A tyrosine on one of the target's strands stands out in a binding site made largely of aliphatic side chains and lysines. The target is a DUF4180 domain-containing protein from Paenibacillus, possibly just one domain of it, and the binder is a helical minibinder of 91 residues.

Target: MNRTNISYNDVPVVVNLIGTDLKLIPSLLSALKHNKITLGAIHNPPLQIDLFSSEALLYSDEGDKFRIPIF

Starting binder: PSVIEVVENMLIHVLIAFVMMIRNGIDSDELFDFLIEASEKLADILDRLENGEDEEEQINKLKKILKKLEKKKDDFPQLYEDFKNLIKELQ

Backbone model:
Amino acid sequence: MNRTNISYNDVPVVVNLIGTDLKLIPSLLSALKHNKITLGAIHNPPLQIDLFSSEALLYSDEGDKFRIPIF
Amino acid sequence: PSVIEVVENMLIHVLIAFVMMIRNGIDSDELFDFLIEASEKLADILDRLENGEDEEEQINKLKKILKKLEKKKDDFPQLYEDFKNLIKELQ
């Protein structure tokens, strides 16, 4: 499992790679676009992204967890 | 860093830029589709590099992606800077 810490506009974002292939990122983005209205209700966007082979977990700074299935 | 590592980092930065669009309430199919297309090109480049295809050809593709991103610099200033710096590391 690999962990990447990246700062974006001074907001740290943690991406945990858990048994997944980064070539799946296009499929993840397509899945996120499909779910964007639900995610757009979050005022505090996820600070952590856990990327699995069949889903991504996004965490808010308030501890909310959002599961995005990857097709 | 290797060319593979640069492409992997570019993919992660595209993912983060996409999530940050959602965080900032930006709802633009055009911009979402731009990031998806960029990720598709990067994933193909990564696959070709992993299969031993020519690195110089793939680096040229990365430079073309950066040129397209430059036209969207006002929309993705951080992503543009990140891509520019990552390609510079290959020199």
């Amino acid at each position: 499992m690999n962990r990447t810490n990246i700062s974006y506009n001074d907001v740290p974002v943690v991406v945990n790679l858990i048994g997944t292939d980064l070539k799946l990122i296009p499929s993840l983005l397509s899945a996120l676009k499909h779910n964007k209205i639900t995610l757009g209700a979050i005022h505090n966007p996820p600070l952590q992204i856990d990327l699995f082979s069949s889903e991504a977990l996004l965490y808010s700074d308030e501890g909310d967890k959002f599961r995005i299935p990857i097709f | 860093p290797s060319v593979i590592e640069v492409v992997e980092n570019m993919l992660i930065h595209v993912l983060i830029a996409f999530v940050m669009m959602i965080r900032n309430g930006i709802d633009s199919d055009e911009l979402f589709d731009f990031l998806i297309e960029a990720s598709e090109k990067l994933a193909d480049i990564l696959d070709r590099l992993e299969n031993g295809e020519d690195e110089e050809e793939q680096i040229n593709k990365l430079k073309k992606i950066l040129k397209k991103l430059e036209k969207k610099k006002d929309d993705f200033p951080q992503l543009y800077e990140d891509f520019k710096n990552l390609i510079k590391e290959l020199q």

All structures and binding effects here are computed estimates, not measurements. Each step tests a replacement in the current lead, which at first is the starting binder.

## Step 1: Leu35

Would one expect L35I to weaken binding? No, comparable binding is predicted. In the binder's second helix, leucine and isoleucine alike only graze the target's Leu29, so moving the side chain's branch changes little. Leu35 stays.

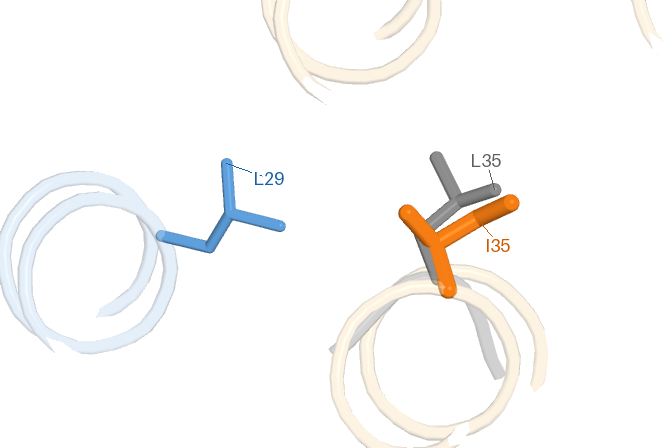
L35I beside the target's Leu29, with the old side chain in gray, the new one in orange and the target in blue. Each close-up shows one of several predicted models, with close polar atoms joined by dashes; the text goes by what most predictions agree on, which may be fewer bonds.

## Step 2: Asp27

Is the D27Q variant predicted to bind more or less tightly? About equally. This binder loop position gives up a salt bridge with the target's Lys36, which neutral glutamine hardly reaches. The binder's Ile22 gains contact with that lysine and may compensate. The current lead keeps Asp27.

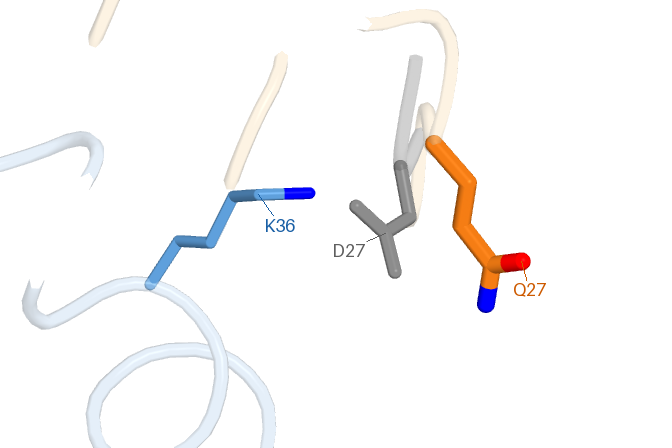
D27Q with the target's Lys36.

## Step 3: Asp47

What is the computed verdict on D47E? No real change. Aspartate in the binder's second helix rests against the target's Lys23, and the longer glutamate adds a salt bridge to it. The binder's Glu50 already pairs with this lysine, so another acid may have little to offer. Asp47 remains.

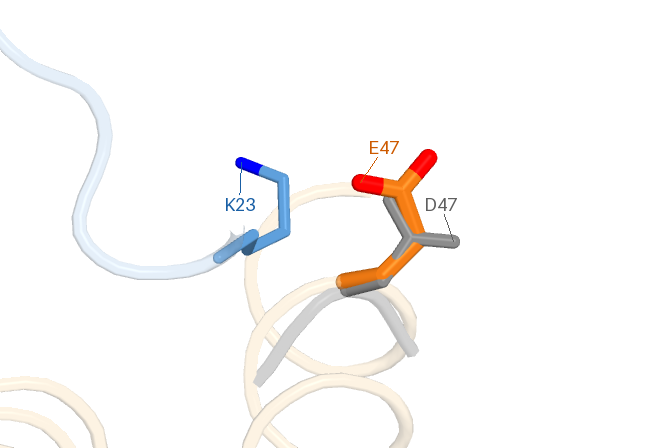
D47E with the target's Lys23.

## Step 4: Phe18

Does F18M improve predicted binding? No, it is roughly neutral. Phe18, in the binder's first helix, lies against the target's Leu29, Leu32 and Lys33. Methionine keeps both leucines but loses the lysine, while the binder's Leu15 and Ile22 pick up nearby contacts, perhaps making up the difference. Phe18 is retained.

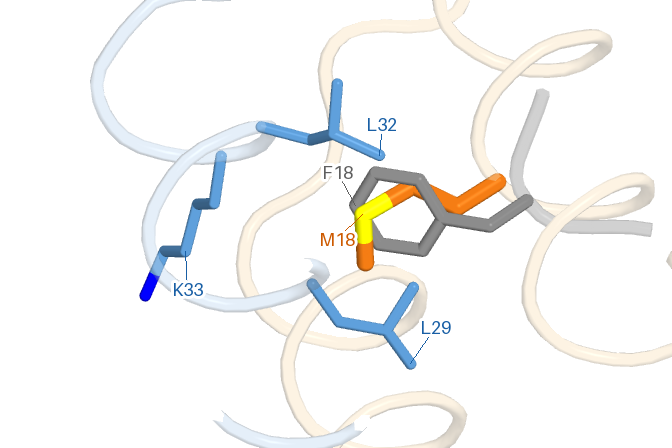
F18M with the target's Leu29, Leu32 and Lys33.

## Step 5: Glu50

How does E50D affect modelled binding strength? It is essentially unaffected. Either acid at this position in the binder's second helix forms a salt bridge with the target's Lys23, whose flexible side chain can presumably accommodate both lengths. Glu50 stays.

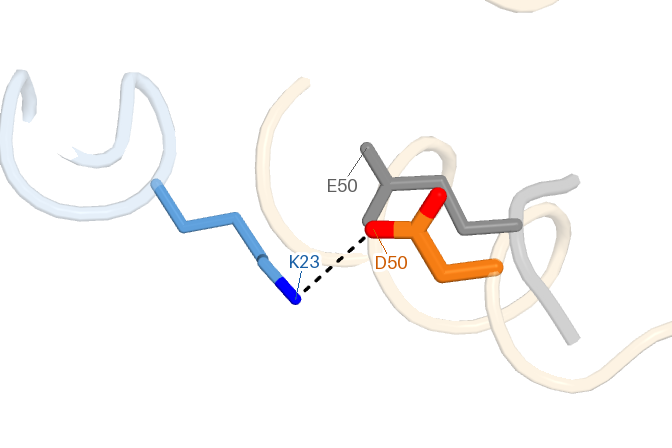
E50D with the target's Lys23.

## Step 6: Ser39

Should we anticipate weaker binding from S39A? No, the prediction is about the same. Serine and alanine in the binder's second helix both sit against the target's Pro26, suggesting that this contact has no need of the hydroxyl. The current lead is unchanged.

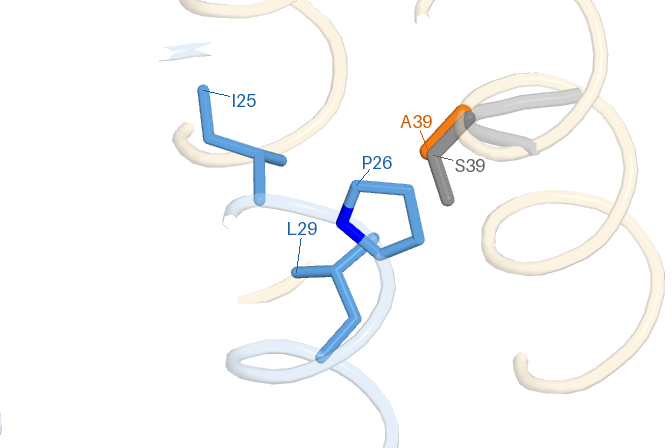
S39A with the target's Ile25, Pro26 and Leu29.

## Step 7: Glu8

Does E8K make predicted binding tighter or looser? Neither. Despite the charge reversal in the binder's first helix, both residues lean on the target's Leu22. The contact probably uses the hydrocarbon stem that glutamate and lysine share. Glu8 is kept.

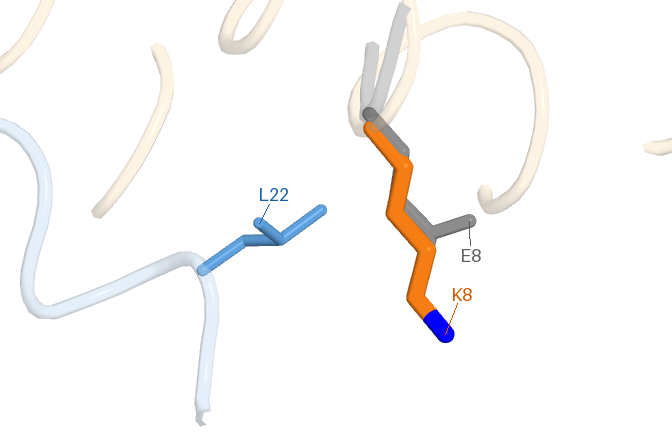
E8K with the target's Leu22.

## Step 8: Phe18

What is the predicted verdict on F18L? Binding is much the same. Like methionine, leucine holds the target's Leu29 and Leu32 and lets go of Lys33, and the binder's Leu15 and Ile22 again add contacts. An aromatic ring appears optional on this hydrophobic patch. Phe18 stays.

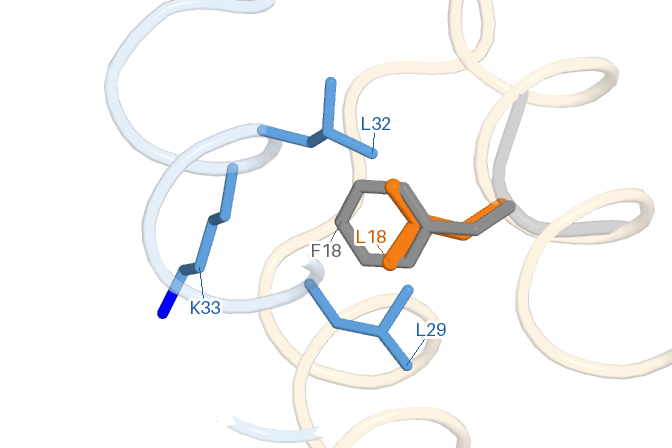
F18L with the target's Leu29, Leu32 and Lys33.

## Step 9: Arg23

Is R23A expected to improve binding? Yes. Arginine in the binder's first helix presses against the target's Val11 and Pro45, whereas alanine only brushes the target loop from Ile42 to Pro45. The binder's Met20 now reaches Pro45, though its Asp29 loses a salt bridge with the target's Lys36.

Removing a long, charged side chain from beside nonpolar residues may let the helix settle more comfortably. The R23A variant becomes the current lead.

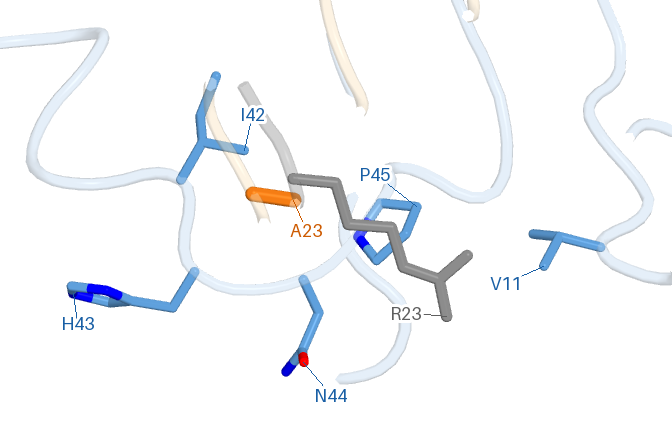
R23A with the target's Val11, Ile42, His43, Asn44 and Pro45.

## Step 10: Phe18

What impact does F18Y have on computed binding? Little or none. Tyrosine keeps the target's Leu29 and Leu32 and trades packing against Lys33 for a hydrogen bond to its backbone. The binder's Phe32 also loses touch with that lysine. Covering the two leucines, as all four residues tried here do, may be what counts. The current lead keeps Phe18.

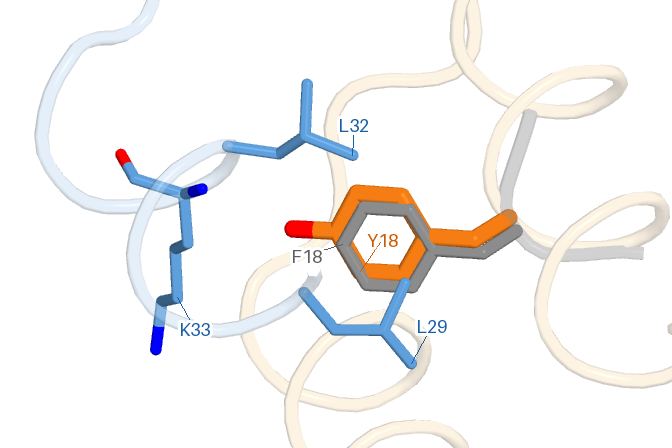
F18Y with the target's Leu29, Leu32 and Lys33.

## Step 11: Asn9

Would one expect N9M to bind less well than the current lead? No, better binding is predicted. Asparagine in the binder's first helix has no lasting target contact, but methionine reaches Thr4 and Ile6 on the target's strand. Elsewhere, the binder's Leu15 meets the target's Leu51, its Met20 meets Val11, and its Gln78 hydrogen-bonds to the backbone of the target's Asn9.

A longer, nonpolar side chain plausibly extends the hydrophobic interface. N9M joins R23A in the current lead.

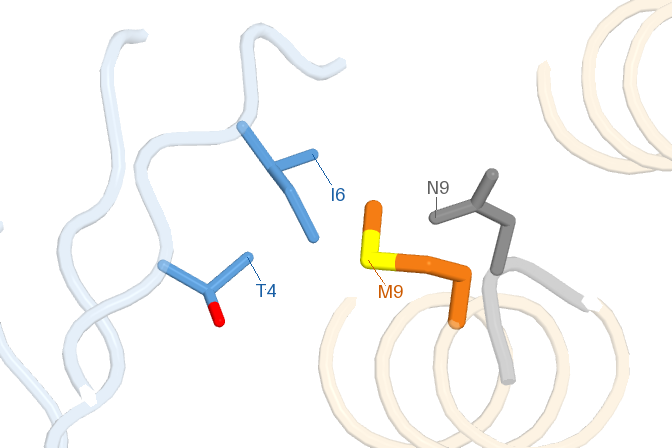
N9M with the target's Thr4 and Ile6.

## Step 12: Phe32

Is the F32A variant modelled to bind more or less tightly? More tightly. Phenylalanine in the binder's second helix lies against the target's Lys33 and Lys36, and alanine keeps only Lys33. The binder's Ala23 now packs on the target's Pro45, and its Asp47 forms a salt bridge with Lys23. The binder's Leu15 trades the target's Leu51 for Ile25, and its Ile12 loses Ile6.

These scattered shifts suggest that the bulky ring hindered the overall fit, though they do not establish the cause. F32A is carried forward with R23A and N9M.

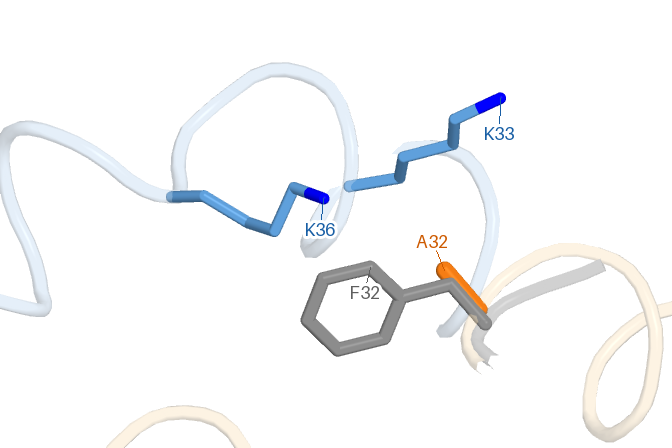
F32A with the target's Lys33 and Lys36.

## Step 13: Asn60

What is the computed verdict on N60K? No real change. Neither residue at this position in the binder's third helix holds a contact with the target, so the added charge has no evident partner there. Asn60 remains.

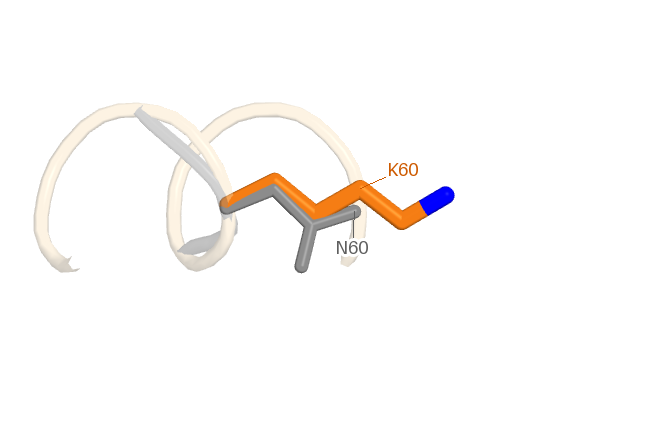
N60K, with no target residue near enough to draw.

## Step 14: Leu69

Does L69V improve predicted binding? No, it is about neutral. This third-helix binder position makes no steady target contact before or after. The binder's Asp27 and Asp29 gain packing against the target's Lys36 and Lys33, respectively, without apparent benefit. Leu69 stays.

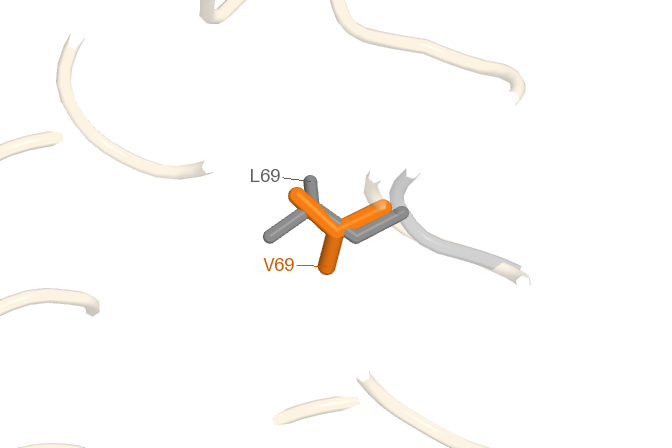
L69V, with no target residue near enough to draw.

## Step 15: Met20

How does M20P affect expected binding strength? It decreases. Methionine in the binder's first helix spans the target's Tyr8, Val11 and Pro45, and proline loses Val11. Although a few contacts appear elsewhere, the binder's Ile16, Ala17 and Ala23 lose the target's Val15, Tyr8 and Pro45, respectively.

Proline is short and lacks the backbone NH used in helical hydrogen bonding, so it probably both covers less surface and distorts the helix. The current lead keeps Met20.

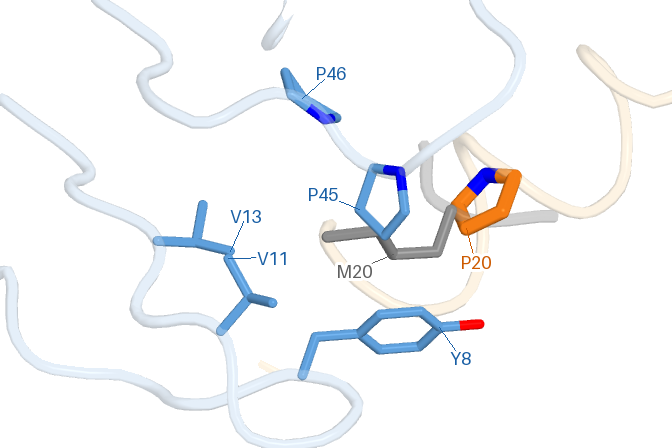
M20P with the target's Tyr8, Val11, Val13, Pro45 and Pro46.

## Step 16: Asp47

Should we anticipate weaker binding from D47E in the current lead? No, comparable binding is predicted, as in step 3. The binder's Asp47 now both packs against the target's Lys23 and forms a salt bridge with it, and glutamate simply does the same. Asp47 stays.

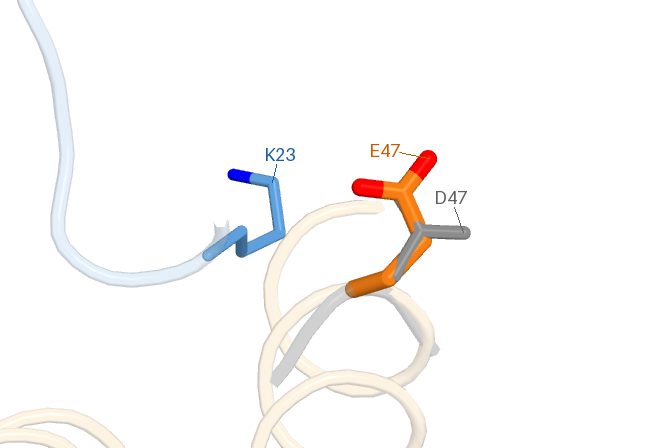
D47E with the target's Lys23.

## Step 17: Ile22

Is the I22F variant predicted to bind more or less tightly? Less tightly. Isoleucine in the binder's first helix contacts the target's Leu39, and phenylalanine adds Lys36. However, the binder's Leu15 shifts from the target's Ile25 to Leu51, and its Asp47 loses the salt bridge with Lys23.

Both changes reverse shifts seen with F32A, hinting that a bulky ring near the target's Lys36 unsettles the fit. Ile22 is retained.

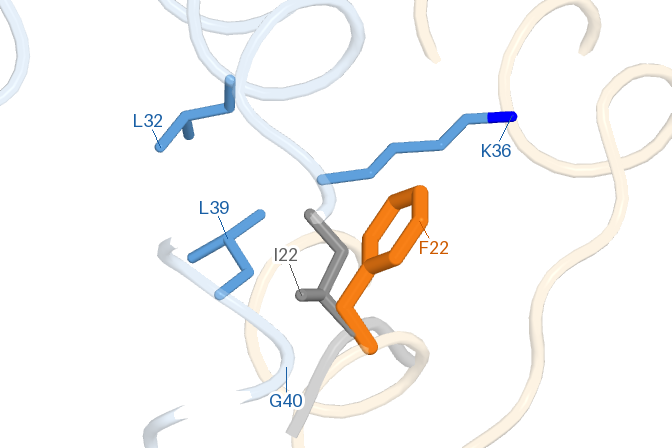
I22F with the target's Leu32, Lys36, Leu39 and Gly40.

## What the target favors

The best design overall is N9M+R23A+F32A. It is predicted to bind far better than the starting binder, and its interface is modelled with confidence.

Final binder: PSVIEVVEMMLIHVLIAFVMMIANGIDSDELADFLIEASEKLADILDRLENGEDEEEQINKLKKILKKLEKKKDDFPQLYEDFKNLIKELQ

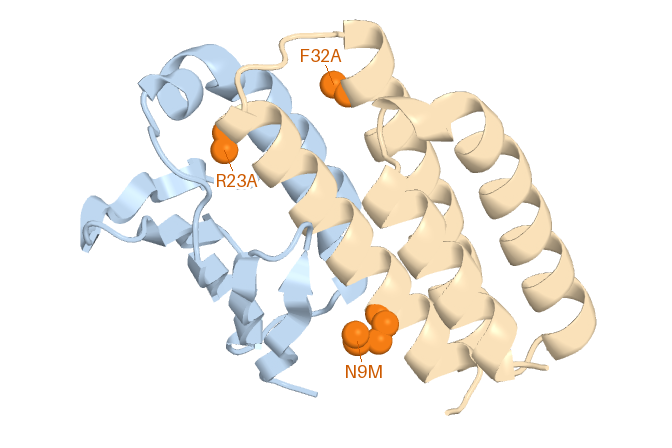
The final complex, with the target in pale blue, the binder in pale orange and the side chains that differ from the start as orange spheres.

The predictions favor an unbroken first helix with a hydrophobic face. The binder's Leu11, Ile12, Leu15 and Ile16 cover target residues including Val13, Val15, Leu22, Ile25 and Leu28, although these binder positions were not varied. Methionine suits binder position 9, near the target's Thr4, and position 20, against Tyr8, Val11 and Pro45. Binder position 18 accepts Phe, Met, Leu or Tyr over the target's Leu29 and Leu32.

Small side chains are favored at binder positions 23 and 32, facing the target's Pro45 and Lys33. The binder's acids at 27, 33, 47 and 50 pair with the target's Lys36, Lys33 and Lys23, but lengthening, shortening or neutralizing one, where tried, makes little predicted difference.

The predictions argue against proline at binder position 20, arginine at 23, and phenylalanine at 22 or 32. On this target, they appear to favor well-placed nonpolar side chains with room to settle over extra bulk.